Interviewer: A tryptophan sits on a strand of the target's binding site, among greasy and charged neighbours. The target is an Immunity protein 63 domain-containing protein from Micromonosporaceae, and the binder is a helical minibinder of 65 residues.

Target sequence: MKKSRQKPVVFETEVRQCFQFLVDDYGMPEPTYTEDLFPVVWYERPDLLVSVSWEQVPRDSAGIVVSADLLIPDRHCRADLPDLVEAAVFAPRHKVPWESYGAEVVRRTLEHNAMWLRRLMPLLLGPDREELVRKANDRPLDRAGNPKRRPPGIHWRYA

Starting binder: VVEQFRPALKSAIKKLKKNGISEESIFLMVERLVERYMERNYGSADGVDEEELQELFEEILEEIQ

This is the structural model for those sequences.
């Protein structure tokens, strides 16, 4: 569908279908859709912001990224879904798909991301949520003591 | 660096405010949009200054009234 010039509304529709549990089970208002820089569906409640974006780059593969922000009065804490999944010890981060080449792949990627987010929601709303997000942003060090880069290419689009 | 985003952010902020989203949450959304756009299109968001982005955000809010 992203390759189709005629139906950009498919992304928002698929996100709403896959992520409806945020509204039904967790009391989030119906989402807001923006596309001014790239398509994003925003789900917000007083303590949590979830974004589902289709980050598009000319002449490159578009990627689907789900992110969560903890909304805390004096600060916010943000992490992306693959990092949260790994920090929660549910799976290695590469198990969270991002590929979005083709309408069926977009749907499957969204369904898989929604499955992981559903598992994470009790943790993101629980007492250890700040530690979870902190751990999700922690980067391993190389032998010289510098933060390791995220793997590029095939396994992680996320730099 | 952030000035290039003014038209797109103004459009997005108008929509977000119309839907009742708080200004604090809107800034987080704006910050997310700019950072991801820079990373995807230029390989890094290092040029994004949060203080400059905050000032742009406040200017846009005044323009929107």
């Amino acid at each position: 569908m992203k390759k189709s010039r005629q139906k950009p509304v498919v992304f928002e529709t698929e996100v709403r279908q896959c992520f409806q549990f945020l509204v039904d089970d967790y009391g989030m208002p119906e989402p807001t859709y923006t596309e001014d820089l790239f398509p994003v569906v925003w789900y917000e409640r007083p303590d949590l912001l979830v974004s589902v974006s289709w980050e598009q780059v000319p002449r490159d593969s578009a990627g689907i990224v789900v992110s969560a922000d903890l909304l805390i009065p004096d600060r916010h804490c943000r992490a992306d879904l693959p990092d949260l999944v790994e920090a929660a010890v549910f799976a290695p981060r590469h198990k969270v798909p991002w590929e979005s080449y083709g309408a069926e792949v977009v749907r499957r990627t969204l369904e898989h991301n929604a499955m992981w987010l559903r598992r994470l929601m009790p943790l993101l709303l629980g007492p250890d949520r700040e530690e979870l997000v902190r751990k999700a942003n922690d980067r391993p060090l190389d032998r010289a003591g510098n933060p390791k880069r995220r793997p590029p290419g095939i396994h992680w689009r996320y730099a | 660096v952030v000035e290039q985003f003014r038209p797109a952010l103004k459009s997005a902020i108008k929509k977000l405010k119309k839907n009742g989203i708080s200004e604090e949450s809107i800034f987080l959304m704006v910050e997310r949009l700019v950072e991801r756009y820079m990373e995807r299109n230029y390989g890094s968001a290092d040029g994004v200054d949060e203080e400059e982005l905050q000032e742009l955000f406040e200017e846009i809010l005044e323009e929107i009234q």

How do they meet?

Designer: Every structure and binding effect here is computed, not measured. The binder's first helix runs along target Thr32, Thr34, Asp36 and Leu37. Its second crosses that tryptophan, Trp42, and reaches target Phe38, Glu55 and Arg78. Each mutant is compared with the baseline, the best design so far.

Interviewer: Which direction does predicted binding move with N41D?

Designer: Sharply downward. Binder Asn41, on the second helix, only grazes target Val57 and Pro58, and aspartate keeps no steady contact. Binder Tyr37 gains target Phe38, but binder Arg40 loses its packing against target Glu55 and a hydrogen bond to the backbone of target Ser61. Negative charge may be unwelcome near this acidic stretch.

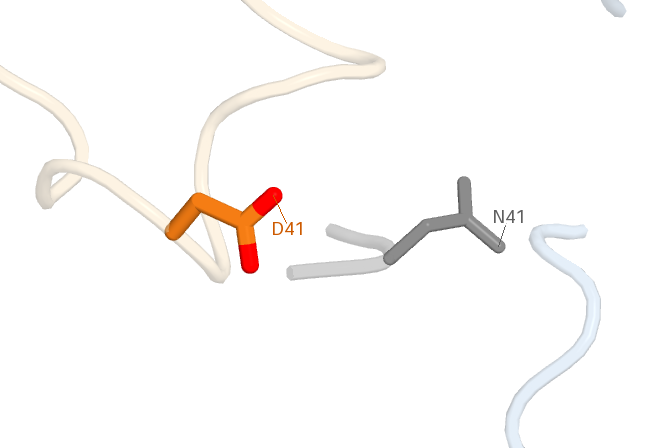
N41D, with the old binder laid onto the new pose, shows the old side chain in gray and the new in orange, with no target residue (blue in these close-ups) near enough to draw. Dashes in these pictures mark polar contacts in a single prediction; the description keeps to bonds found in a majority of the models.

Interviewer: Is R32L expected to be affinity-enhancing or affinity-reducing?

Designer: Expected to be enhancing. Binder Arg32, midway along the second helix, forms a salt bridge with target Asp80 but sits close to the like charge of target Arg78. Leucine still lies against target Trp42 and Arg78 and adds Phe38, while binder Arg36 takes over Asp80 and hydrogen-bonds to target Ser67. Less repulsion and a greasy partner for the aromatic rings probably both help. R32L enters the baseline.

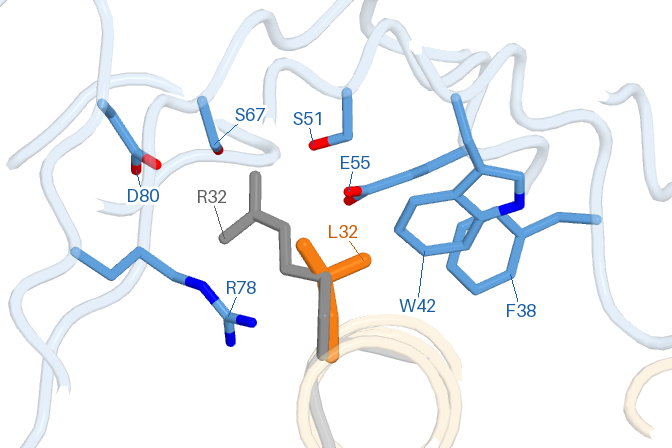
R32L is shown with target Phe38, Trp42, Arg78 and Asp80 among its neighbours.

Interviewer: What is the expected affinity change for I13V?

Designer: None to speak of. Neither isoleucine nor the smaller valine makes steady contact with the target from this first-helix position.

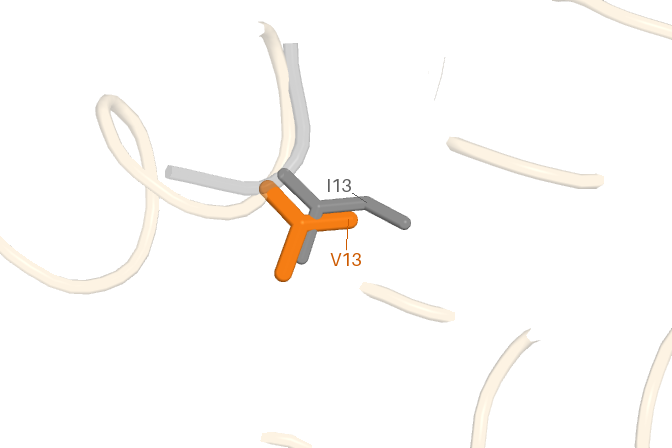
I13V is shown with no target residue near enough to draw.

Interviewer: Is E39N predicted to be a help, a hindrance, or neither?

Designer: Neither, really. Binder Glu39, on the second helix, rests against target His155, whereas asparagine just brushes target Pro151. Binder Glu35 gains a salt bridge to target Arg78, and binder Leu32 loses target Phe38, with no net benefit.

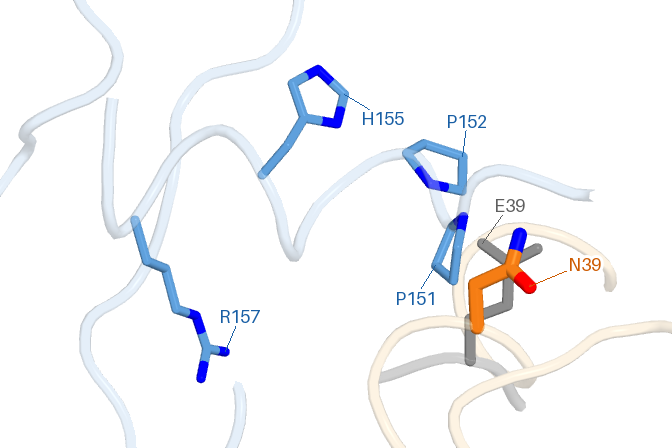
E39N is shown with target Pro151, Pro152, His155 and Arg157.

Interviewer: Which way does modelled binding go with E39F?

Designer: Nowhere; it stays flat. Phenylalanine gives up target His155 and finds no lasting partner for its ring. Both replacements suggest that this contact matters little, and Glu39 stays.

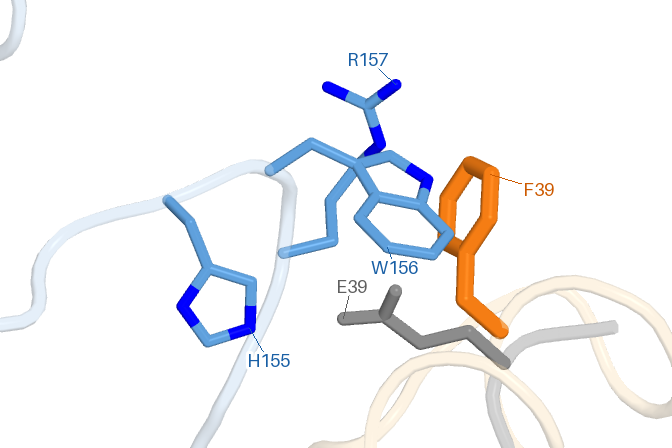
E39F is shown with target His155, Trp156 and Arg157.

Interviewer: Should we expect K15L to enhance or reduce affinity?

Designer: Neither is expected. Binder Lys15, on the first helix, trades a salt bridge with target Asp36 for leucine's faint touch on target Tyr33 and Thr34. Binder Asn19 also loses target Thr32. The bridge appears dispensable, perhaps because water competes for it.

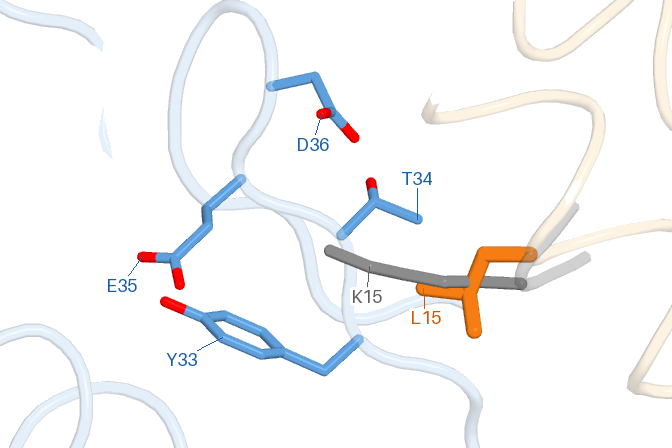
K15L is shown with target Tyr33, Thr34, Glu35 and Asp36.

Interviewer: What affinity change is predicted for E24L?

Designer: Essentially none. Binder Glu24, early in the second helix, only skims target His76. Leucine makes no steady contact, so it seems to have no target surface to cover.

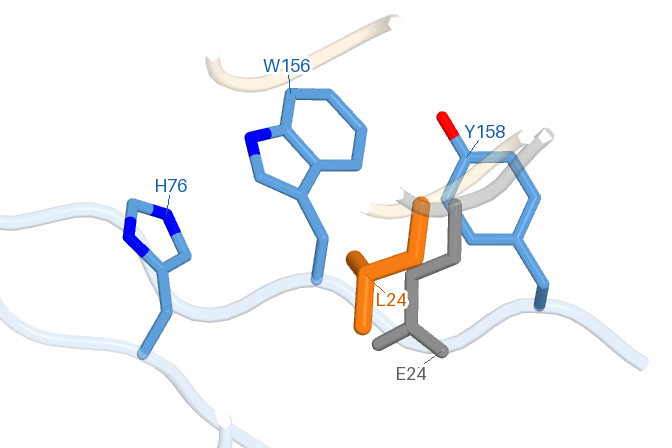
E24L is shown with target His76, Trp156 and Tyr158.

Interviewer: What is the computed verdict on E35Q?

Designer: Neither help nor hindrance. In this baseline model, binder Glu35 on the second helix pairs with target Arg157. Neutral glutamine drops that salt bridge and grazes target Arg78, so the charge seems to contribute little.

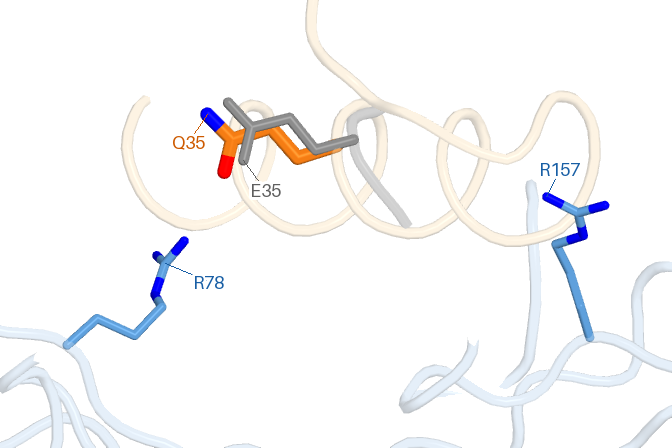
E35Q is shown with target Arg78 and Arg157.

Interviewer: Where does R36M take predicted binding?

Designer: Downward. From the second helix, binder Arg36 lies against target Phe38, bridges to target Glu55 and Asp80, and hydrogen-bonds to target Ser67. Methionine keeps the packing and adds target Val65, but cannot supply those polar bonds. Binder Leu28 also loses a backbone hydrogen bond to target Arg78, and binder Leu32 loses Phe38. This acidic spot seems to need arginine's charged tip, so Arg36 stays.

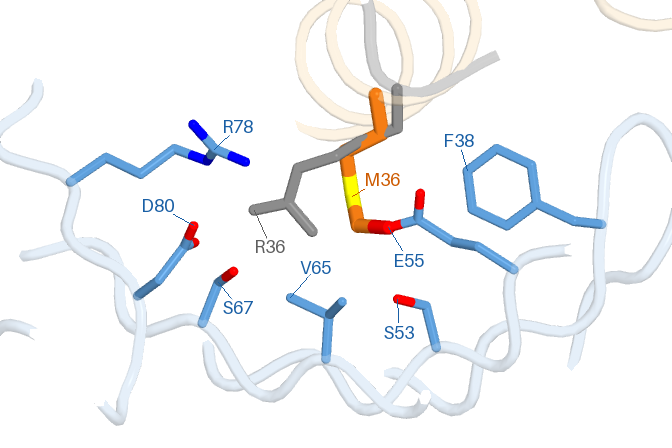
R36M is shown with target Phe38, Glu55, Val65, Ser67 and Asp80 among its neighbours.

Interviewer: Is E24D expected to raise or lower affinity?

Designer: Expected to do neither. Aspartate keeps the charge on a shorter side chain and loses the light touch on target His76. As with leucine, that appears to cost little.

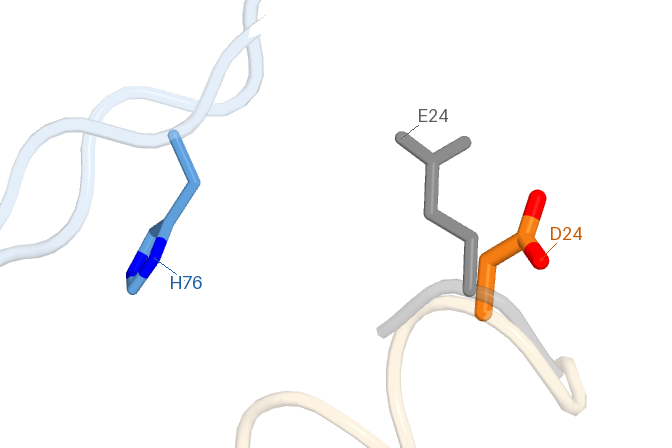
E24D is shown with target His76.

Interviewer: What is the expected affinity change for M29A?

Designer: An increase. Binder Met29, on the second helix, lies against target Trp42 and Leu49, and alanine keeps only Trp42. However, binder Leu16 now reaches that tryptophan, binder Ile21 meets target Glu44, and binder Ser22 gains a backbone hydrogen bond with Glu44. My inference is that removing bulk lets the surrounding residues settle closer. M29A joins R32L in the baseline.

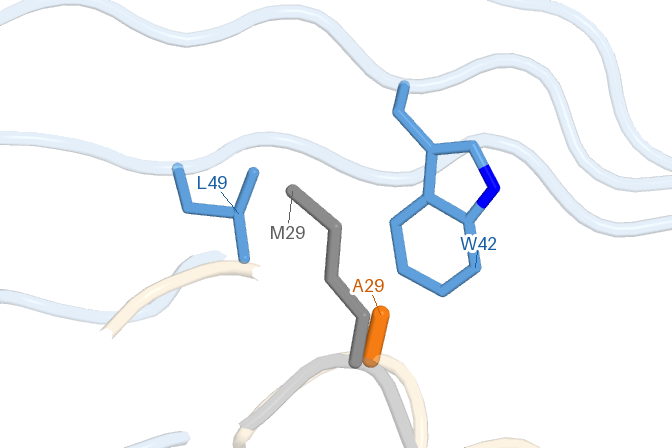
M29A is shown with target Trp42 and Leu49.

Interviewer: Does S11R help or hinder binding in the predictions?

Designer: Neither, really. On the first helix, serine's hydrogen bond to target Asp36 becomes a salt bridge. Binder Lys15 gains packing and a hydrogen bond with target Tyr33, but binder Ala12 loses Asp36. The changes may offset each other.

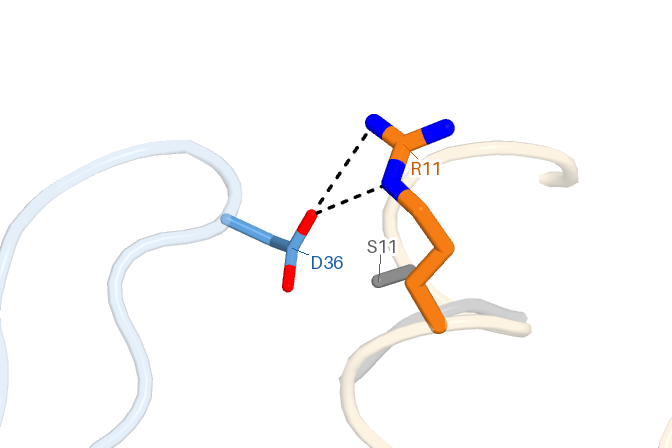
S11R is shown with target Asp36.

Interviewer: Which direction does computed binding move with L9K?

Designer: Steeply downward. Binder Leu9, on the first helix, only brushes target Leu37, and the lysine mutant cannot be placed reliably on the target. So light a contact doesn't explain the drop. The leucine may help hold the binder's helices together, where a buried charge would be disruptive.

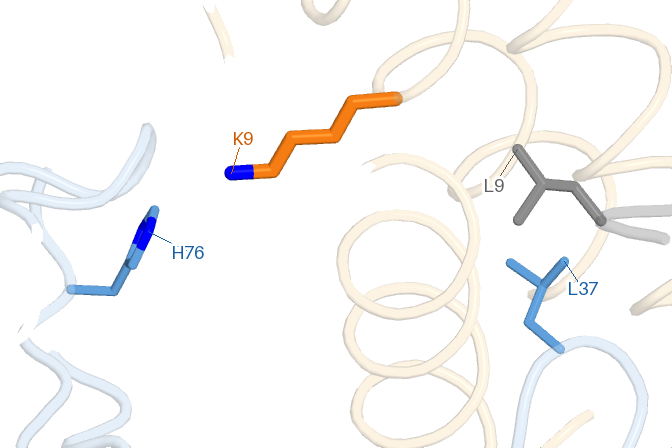
L9K, laid onto the earlier design's pose, is shown with target Leu37 and His76.

Interviewer: Is A29V expected to be affinity-enhancing or affinity-reducing?

Designer: Expected to be reducing. Valine touches target Trp42 just as alanine does, but binder Ser25 loses target Leu49. Since methionine also fares worse than alanine, space here is probably tight, and branched valine suits a helix less well too. Ala29 stays.

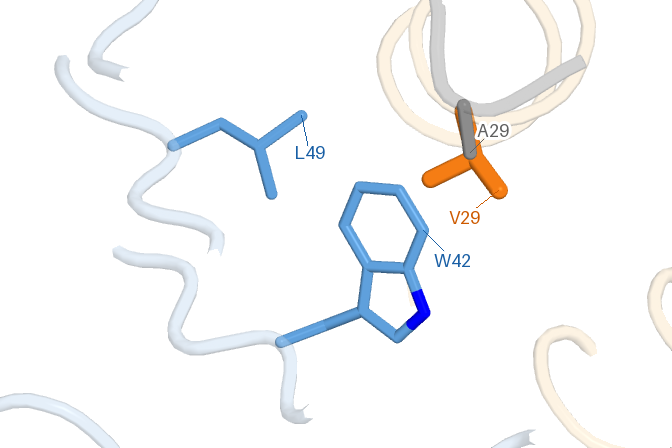
A29V is shown with target Trp42 and Leu49.

Interviewer: What change in affinity is modelled for K18E?

Designer: None to speak of. Neither charge engages the target steadily from this first-helix position. Binder Lys15 gains a hydrogen bond to the backbone of target Tyr33, and binder Glu50 meets target Arg157, without evident benefit.

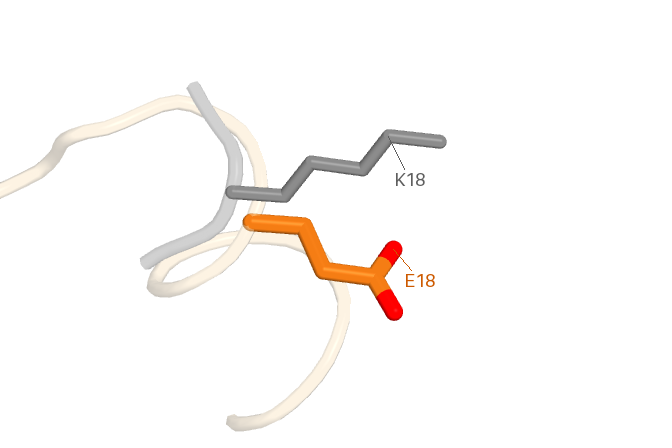
K18E is shown with no target residue near enough to draw.

Interviewer: Could you give me the predicted verdict on E35K?

Designer: Neither a help nor a hindrance. Binder Glu35 now pairs with target Arg150, while lysine just grazes target Trp156. Glutamate's partner varies between models, and both removing and reversing its charge are tolerated, which suggests a loose pairing.

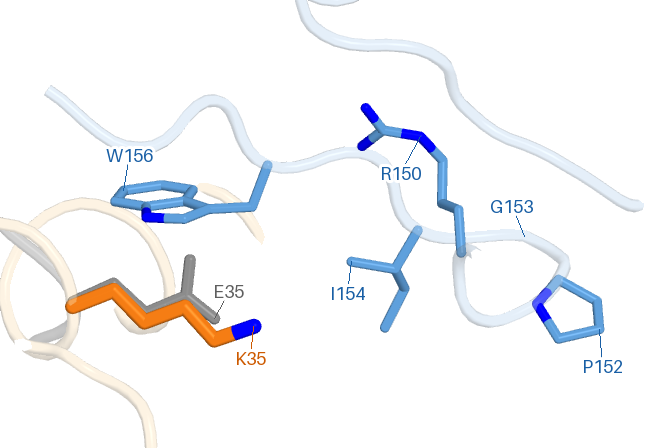
E35K is shown with target Arg150, Pro152, Gly153, Ile154 and Trp156.

Interviewer: Which way does predicted binding move with I21L?

Designer: It stays flat. From the loop between the first two helices, either side chain rests against target Glu44, so the branching seems unimportant. Ile21 stays.

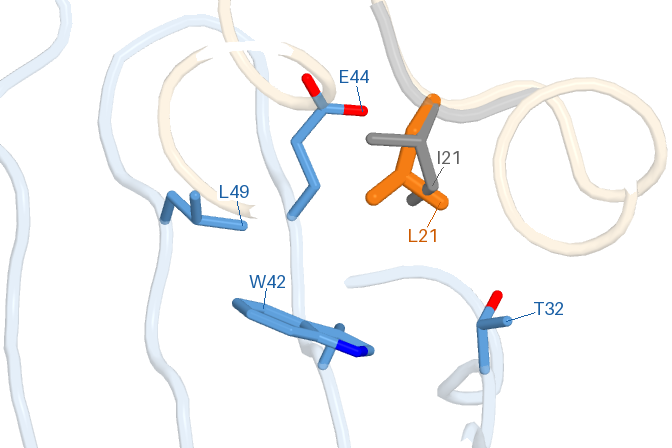
I21L is shown with target Thr32, Trp42, Glu44 and Leu49.

Interviewer: Which design comes out best overall?

Designer: R32L/M29A, which is predicted to bind far better than the start, with a confidently modelled interface.

Final binder: VVEQFRPALKSAIKKLKKNGISEESIFLAVELLVERYMERNYGSADGVDEEELQELFEEILEEIQ

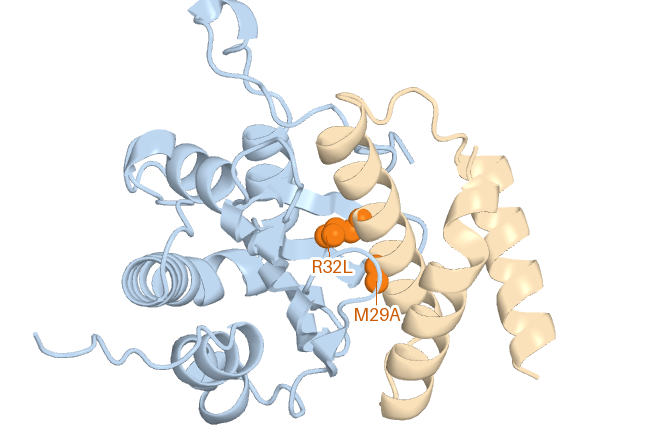
The final complex shows the target in pale blue and the binder in pale orange, with the side chains that differ from the start as orange spheres.

Interviewer: So what does this target want from a binder?

Designer: The predictions favor a close, hydrophobic fit over target Trp42 and Phe38, with a small alanine at binder position 29 and leucine at 32, alongside binder Leu16 and Leu33, which are never varied. Next to that patch, they favor binder Arg36 reaching target Glu55, Asp80 and Ser67. Binder Arg40 also engages Glu55, and binder Ser22 and Ser25 hydrogen-bond to target Glu44, though these too are untested.

They disfavor extra bulk at binder position 29, arginine at 32 beside target Arg78, methionine at 36, and especially aspartate at 41 or lysine at 9. Binder positions 11, 13, 15, 18, 21, 24, 35 and 39 tolerate the substitutions tried, with no predicted gain in affinity.